# Nanobody substitutions against the CRISPR-associated protein Cmr5

The starting design is a 117-residue nanobody that lies across two helical stretches of bacterial Cmr5, a protein associated with the CRISPR type III-B/RAMP module. All structures and binding outcomes described here come from computation, and none has been measured.

Target sequence: MANKTLEQEIAKFAYEKVKNSSENDKRNFKKLPALIITNGLIPTLAYYKEERNIYEAISDWLKNKKLIEGDALNYLLNSHSETLRRATLEVLKLSEYLKRFSEIEGE

Starting nanobody: QVQLQESGGGLVQPGGSLRLSCAASGSIPGLKFVGWYRQAPGKQREPVAISFNEYETDYAEPVKGRFTISRDNAQNKVYLQMNSLKPEDTAVYYCWLFDIGNLTSSWGQGTQVTVSS

Modelled complex:
Amino acid sequence: MANKTLEQEIAKFAYEKVKNSSENDKRNFKKLPALIITNGLIPTLAYYKEERNIYEAISDWLKNKKLIEGDALNYLLNSHSETLRRATLEVLKLSEYLKRFSEIEGE
Amino acid sequence: QVQLQESGGGLVQPGGSLRLSCAASGSIPGLKFVGWYRQAPGKQREPVAISFNEYETDYAEPVKGRFTISRDNAQNKVYLQMNSLKPEDTAVYYCWLFDIGNLTSSWGQGTQVTVSS
Repeated sequence: MANKTLEQEIAKFAYEKVKNSSENDKRNFKKLPALIITNGLIPTLAYYKEERNIYEAISDWLKNKKLIEGDALNYLLNSHSETLRRATLEVLKLSEYLKRFSEIEGE
Repeated sequence: QVQLQESGGGLVQPGGSLRLSCAASGSIPGLKFVGWYRQAPGKQREPVAISFNEYETDYAEPVKGRFTISRDNAQNKVYLQMNSLKPEDTAVYYCWLFDIGNLTSSWGQGTQVTVSS
């Protein structure tokens, strides 16, 4: 069975989410790290609640890391502060790859 | 700072085969994705085949089952075996390397593939 680093896992996930995404989705991915840094994870999720592809990219990753169950926003609003902190760090890491891969196709 | 150079493009008849080669100036194994993009006239560059590591790959739907990406770590080369070529595969093919650790891309200069009767 192949060994993967955490970085490889995140990068692969982000690449797969971006490769067939719309130009609108790519614009949103590019803004994601700054939005999270400025406003935090919960307000960012609320902002993208109707941007299904952005919301699901975050939600799918957090489910993969077993940091949420069910709806991401509802779960995190009712979670302990440590869970929210861990989720925020995971999404910040993911968001840098999502942003970068969204830039590559316009190079 | 990795430099990439493609070779193996050319003119081929529909149904034919070509093997593209990409030589890298640095080590390919490790924290690097490598692969191939293509750009047809009047279209945006699109991914074709990406090797995430020694075992995991991703192919664009139009090329699945016809194209195979492979690595040669000893020679620092990446290959794209293209079988059952169609006119729709006509494009400039670019080798791509992405360093996961520092989030940087490297691109080759491109090699033309033309599929025409």

Residues are numbered sequentially along each chain, not by an antibody numbering scheme.

On the first helical stretch, the nanobody's CDR1 reaches target Q8, A11 and K12, while CDR2 packs against K12 and Y15 and forms salt bridges with K4, K12 and K19. CDR3 covers target Y97, R100, F101 and I104 on the second, with binder I100 spanning both stretches. Framework residues Y37 and W107 also touch the target.

Each mutant is compared with the reference, the best design up to that point.

## S105D

Replacing binder S105 in CDR3 with aspartate gives a mutant that ranks better than the starting design. The serine only grazes target R100, I104 and E107, whereas the aspartate forms a salt bridge with R100 and packs against I104. The new charge pair probably outweighs repulsion from nearby target E107. Elsewhere, binder Y37 gains a hydrogen bond to target E105, and binder W107 loses its packing on I104. This mutant becomes the reference.

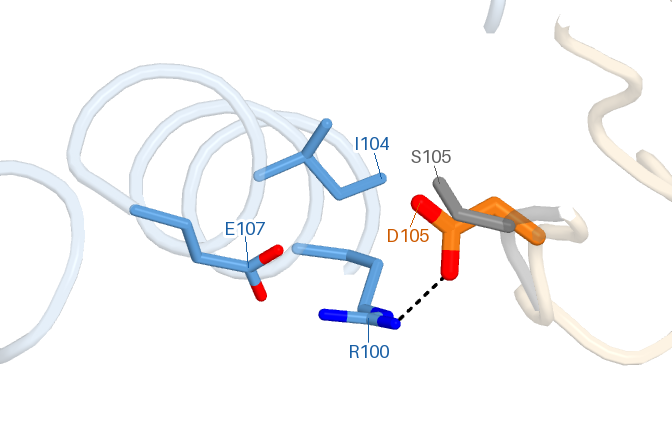
S105D beside target R100, I104 and E107, with the old side chain in gray, the new one in orange and target residues in blue. Throughout, dashed lines are the polar contacts of just the one model drawn; the discussion ignores those that don't recur across predictions.

## F33Y

With F33Y in CDR1, the design ranks far worse. Binder F33 packs on target A11, K12 and F101, linking the two helices. Tyrosine keeps A11 and F101 and hydrogen-bonds to the K12 backbone, but binder Y37 and W96 lose their contacts with target Y15. Accommodating the hydroxyl may disturb the neighbouring fit.

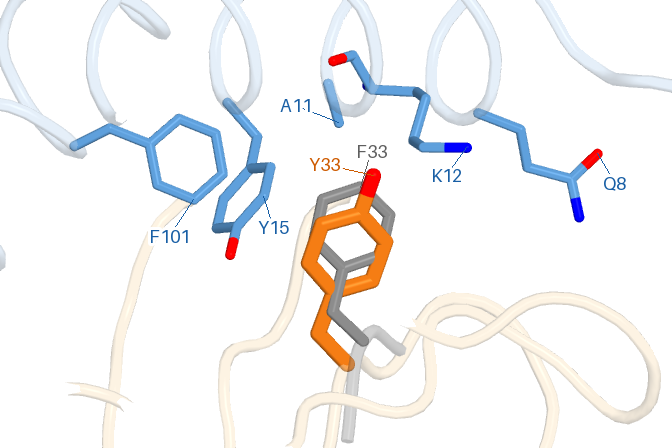
F33Y with target Q8, A11, K12, Y15 and F101.

## F52N

The CDR2 substitution F52N ranks far worse. Binder F52 rests against target K12 and Y15, where a ring can cover both the hydrocarbon part of the lysine and the aromatic tyrosine. Small, polar asparagine is likely a poor substitute, although the mutant has no reliable pose from which to read contacts.

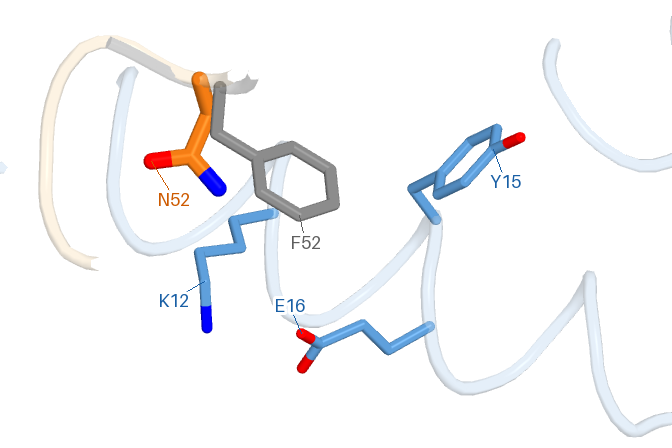
F52N laid onto the reference pose, with target K12, Y15 and E16.

## F52W

Tryptophan at binder position 52 also ranks far worse than the reference. Its placement is uncertain too, so packing on target K12 and Y15 cannot be confirmed. Together with the asparagine result, this suggests that size and shape matter here as well as aromatic character.

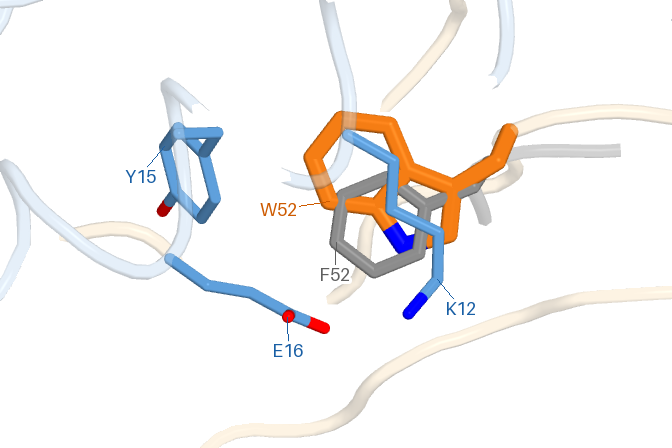
F52W near target K12, Y15 and E16.

## E56R

Reversing a CDR2 charge with E56R makes the design rank far worse. In the reference, binder E56 packs on target K12 and forms a salt bridge with it. Arginine would set a positive charge against that lysine, a plausible reason why no dependable binding arrangement emerges.

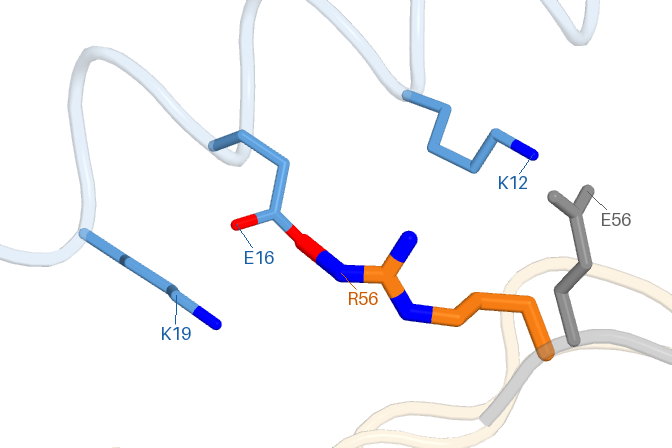
E56R with target K12, E16 and K19.

## F98V

The F98V mutant, altered in CDR3, ranks far worse. Binder F98 lies against target Y97, R100, F101 and I104, a broad and largely nonpolar surface. Valine is probably too small to cover it, though the modelled complex is too uncertain to show what is lost.

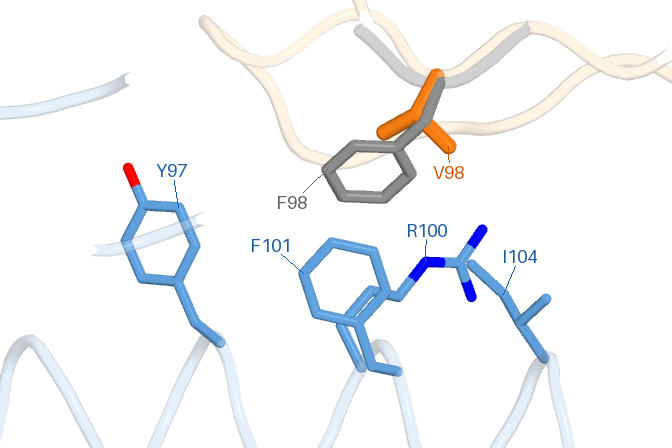
F98V alongside target Y97, R100, F101 and I104.

## F33L

Leucine in place of binder F33 ranks far worse. It keeps the contact with target F101 but loses A11 and K12, so this position no longer joins the two helices. Hydrophobicity alone seems insufficient without the reach of the flat ring.

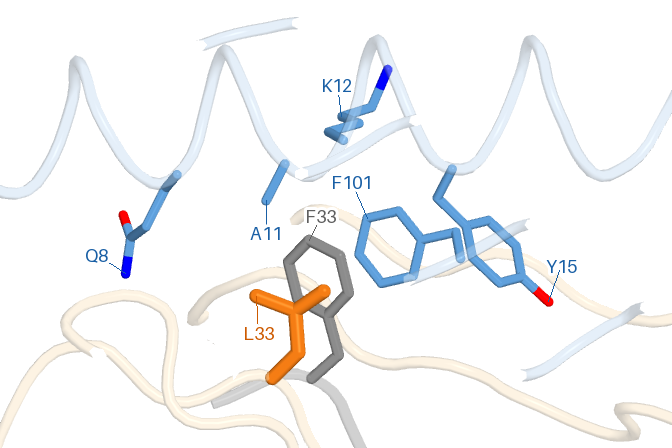
F33L with target Q8, A11, K12, Y15 and F101.

## D105E

Lengthening binder D105 to glutamate, D105E, ranks far worse. The aspartate pairs with target R100 and packs on I104, while the glutamate mutant cannot be placed with confidence. The charge is unchanged, so the extra methylene may put the carboxylate in a less suitable spot between target R100 and E107.

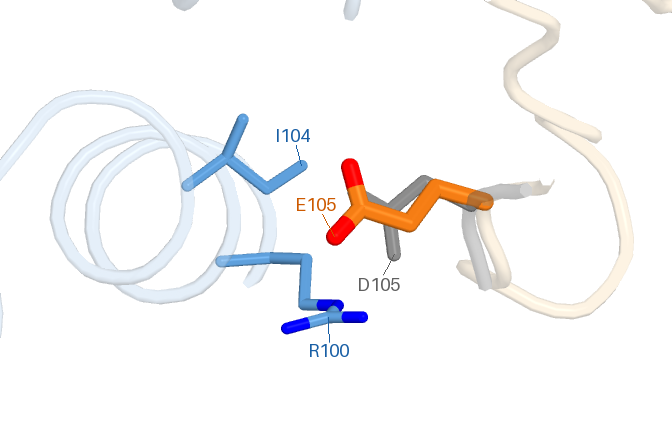
D105E beside target R100 and I104.

## F98I

F98I ranks worse than the reference. Of the phenylalanine's partners, target Y97, R100, F101 and I104, isoleucine retains only F101. Binder Y37 also loses its hydrogen bond to target Y15. The penalty is milder than with valine, which fits the idea that this position needs to cover a wide surface.

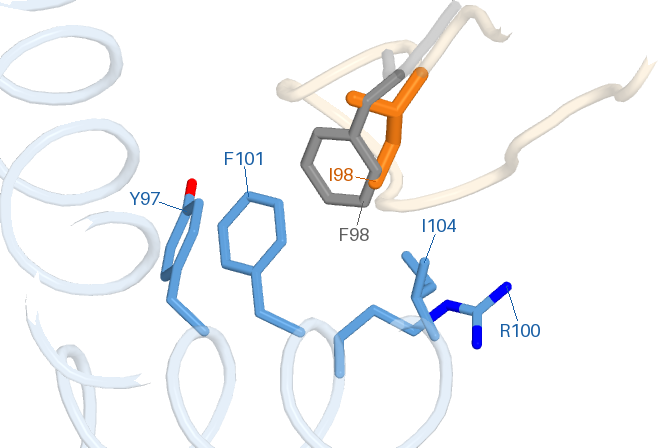
F98I with target Y97, R100, F101 and I104.

## D58Q

Neutralizing binder D58 in CDR2 with D58Q produces a mutant that ranks far worse. The aspartate forms a salt bridge with target K19, which glutamine cannot do. No trustworthy pose results, so the lost charge pair is a likely cause but not a demonstrated one.

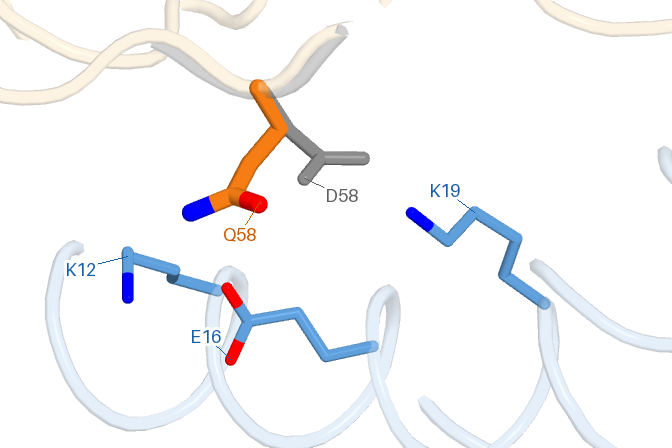
D58Q laid onto the reference pose, with target K12, E16 and K19.

## L103I

The CDR3 substitution L103I ranks better. Leucine and isoleucine both pack on target E96, Y97 and R100. The mutant loses the backbone hydrogen bond from this position to R100, along with the packing of binder F98 on that arginine, so the contacts do not explain the gain. Branching closer to the backbone may suit the loop's shape. The reference now carries S105D and L103I.

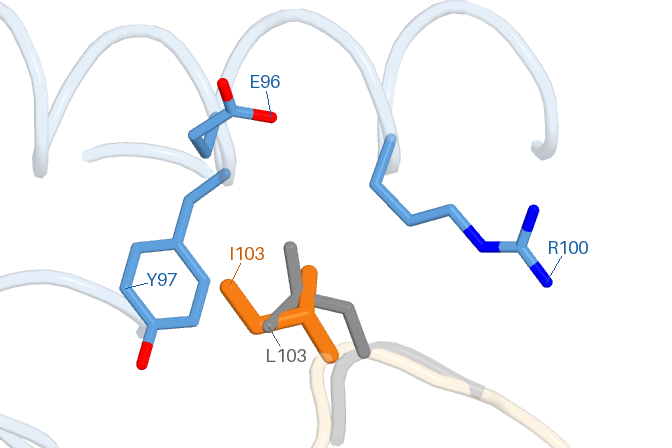
L103I against target E96, Y97 and R100.

## F33Y with I103 in place

Made on the updated reference, F33Y again ranks far worse. The tyrosine hydrogen-bonds to the backbone of target K12 and keeps F101, but no longer packs on A11 or K12. Binder Y37 once more loses its hydrogen bond to target Y15, supporting the inference that the hydroxyl unsettles the surrounding interface.

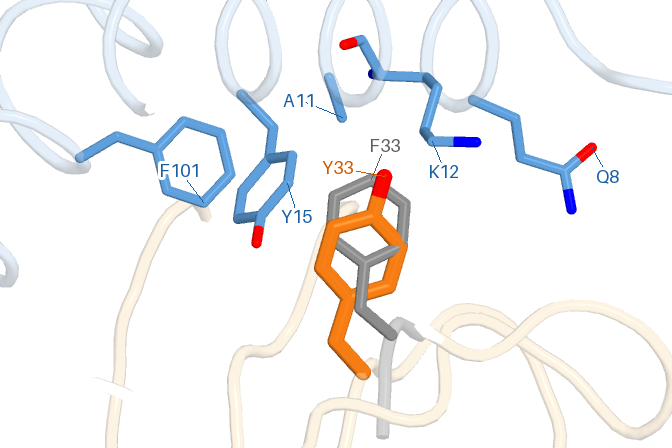
F33Y on the updated reference, with target Q8, A11, K12, Y15 and F101.

## I103S

Serine at binder position 103 ranks far worse than isoleucine. The backbone hydrogen bond to target R100 returns, but the packing on E96, Y97 and R100 disappears. Across leucine, isoleucine and serine, nonpolar bulk appears to count for more than that bond.

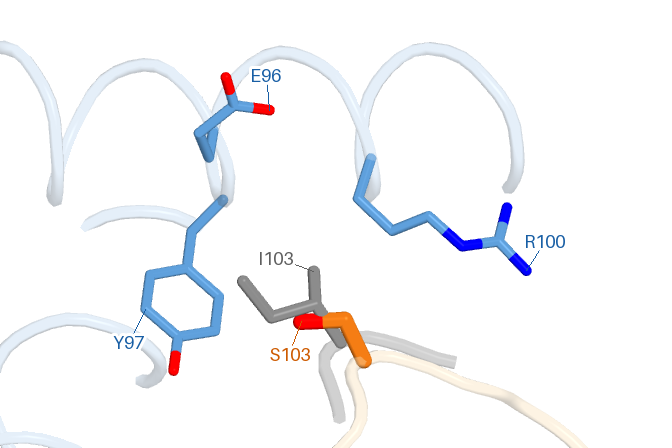
I103S with target E96, Y97 and R100.

## F98L

With F98L, the design ranks far worse. In the current reference, binder F98 packs on target Y97 and F101, and leucine holds only F101. Binder Y37 loses its hydrogen bonds to target Y15 and E105, and new contacts elsewhere, including binder Q44 with target E23, evidently do not compensate. None of the three aliphatic replacements matches the ring, although the contacts do not settle why isoleucine costs less than leucine.

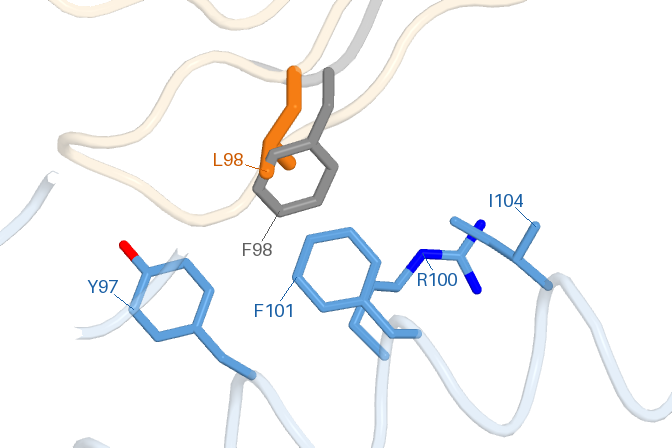
F98L beside target Y97, R100, F101 and I104.

## Y55D

The CDR2 mutant Y55D ranks about level with the reference. Binder Y55 touches only A2, in a loop at the target's N-terminus, and aspartate makes no lasting contact. This peripheral packing seems to contribute little. The reference keeps its tyrosine.

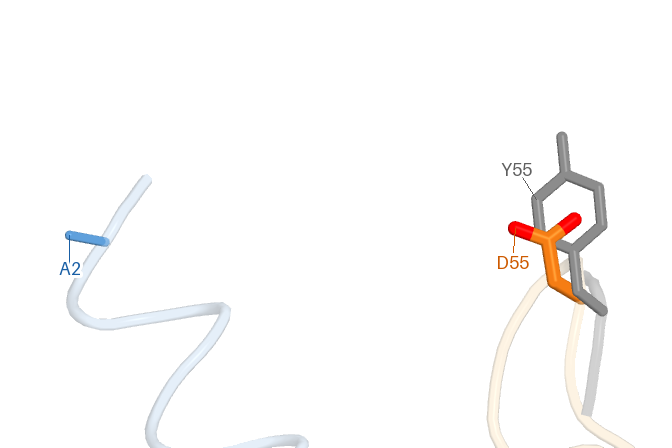
Y55D with target A2.

## F33V

Shrinking binder F33 to valine, F33V, ranks far worse. The mutant has no well-defined pose, and valine is presumably too short to span target A11, K12 and F101. With the tyrosine and leucine results, this points to a site closely fitted to phenylalanine.

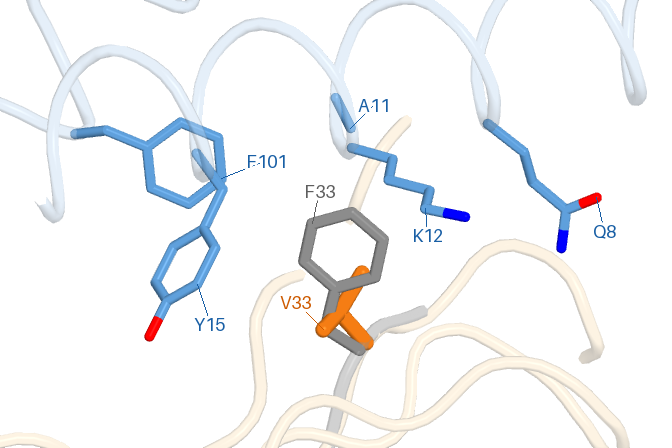
F33V near target Q8, A11, K12, Y15 and F101.

## The resulting design

The best design carries S105D and L103I. It ranks far better than the starting nanobody, and its interface is predicted with confidence.

Final sequence: QVQLQESGGGLVQPGGSLRLSCAASGSIPGLKFVGWYRQAPGKQREPVAISFNEYETDYAEPVKGRFTISRDNAQNKVYLQMNSLKPEDTAVYYCWLFDIGNITDSWGQGTQVTVSS

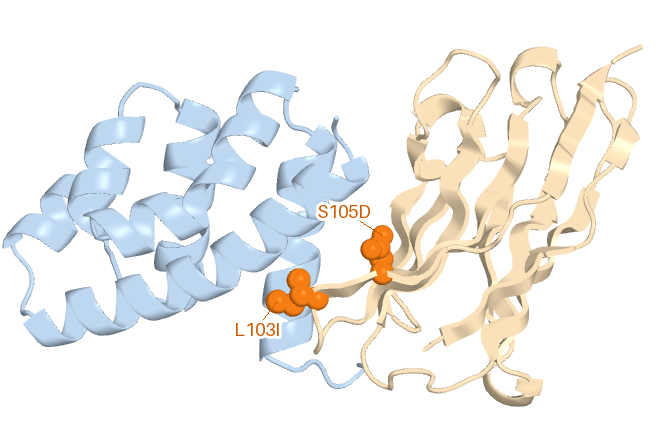
The whole final complex, with the target in pale blue, the binder in pale orange and the side chains that differ from the start as orange spheres.

## What Cmr5 wants from a binder

The predictions favor a nonpolar centre built on three binder phenylalanines: F33 across target A11, K12 and F101, F52 against K12 and Y15, and F98 against Y97 and F101. Binder position 103 does best with isoleucine, among the residues tried, over target E96, Y97 and R100. Binder L31, Y37, I50, W96 and I100 also contact the target but are never varied, so their preferences remain open.

Around that centre, the predictions favor acidic binder residues facing the target's positive charges: E56 for K4 and K12, D58 for K19, and the short D105 for R100. Binder position 55 appears more tolerant, on the evidence of one substitution.

The changes to avoid, by these calculations, are shrinking or enlarging the phenylalanines, putting a small polar residue at 103, reversing the charge at 56, removing it at 58 and lengthening the acid at 105. An added hydrogen bond, as at binder positions 33 and 103, does not make up for the packing lost with it.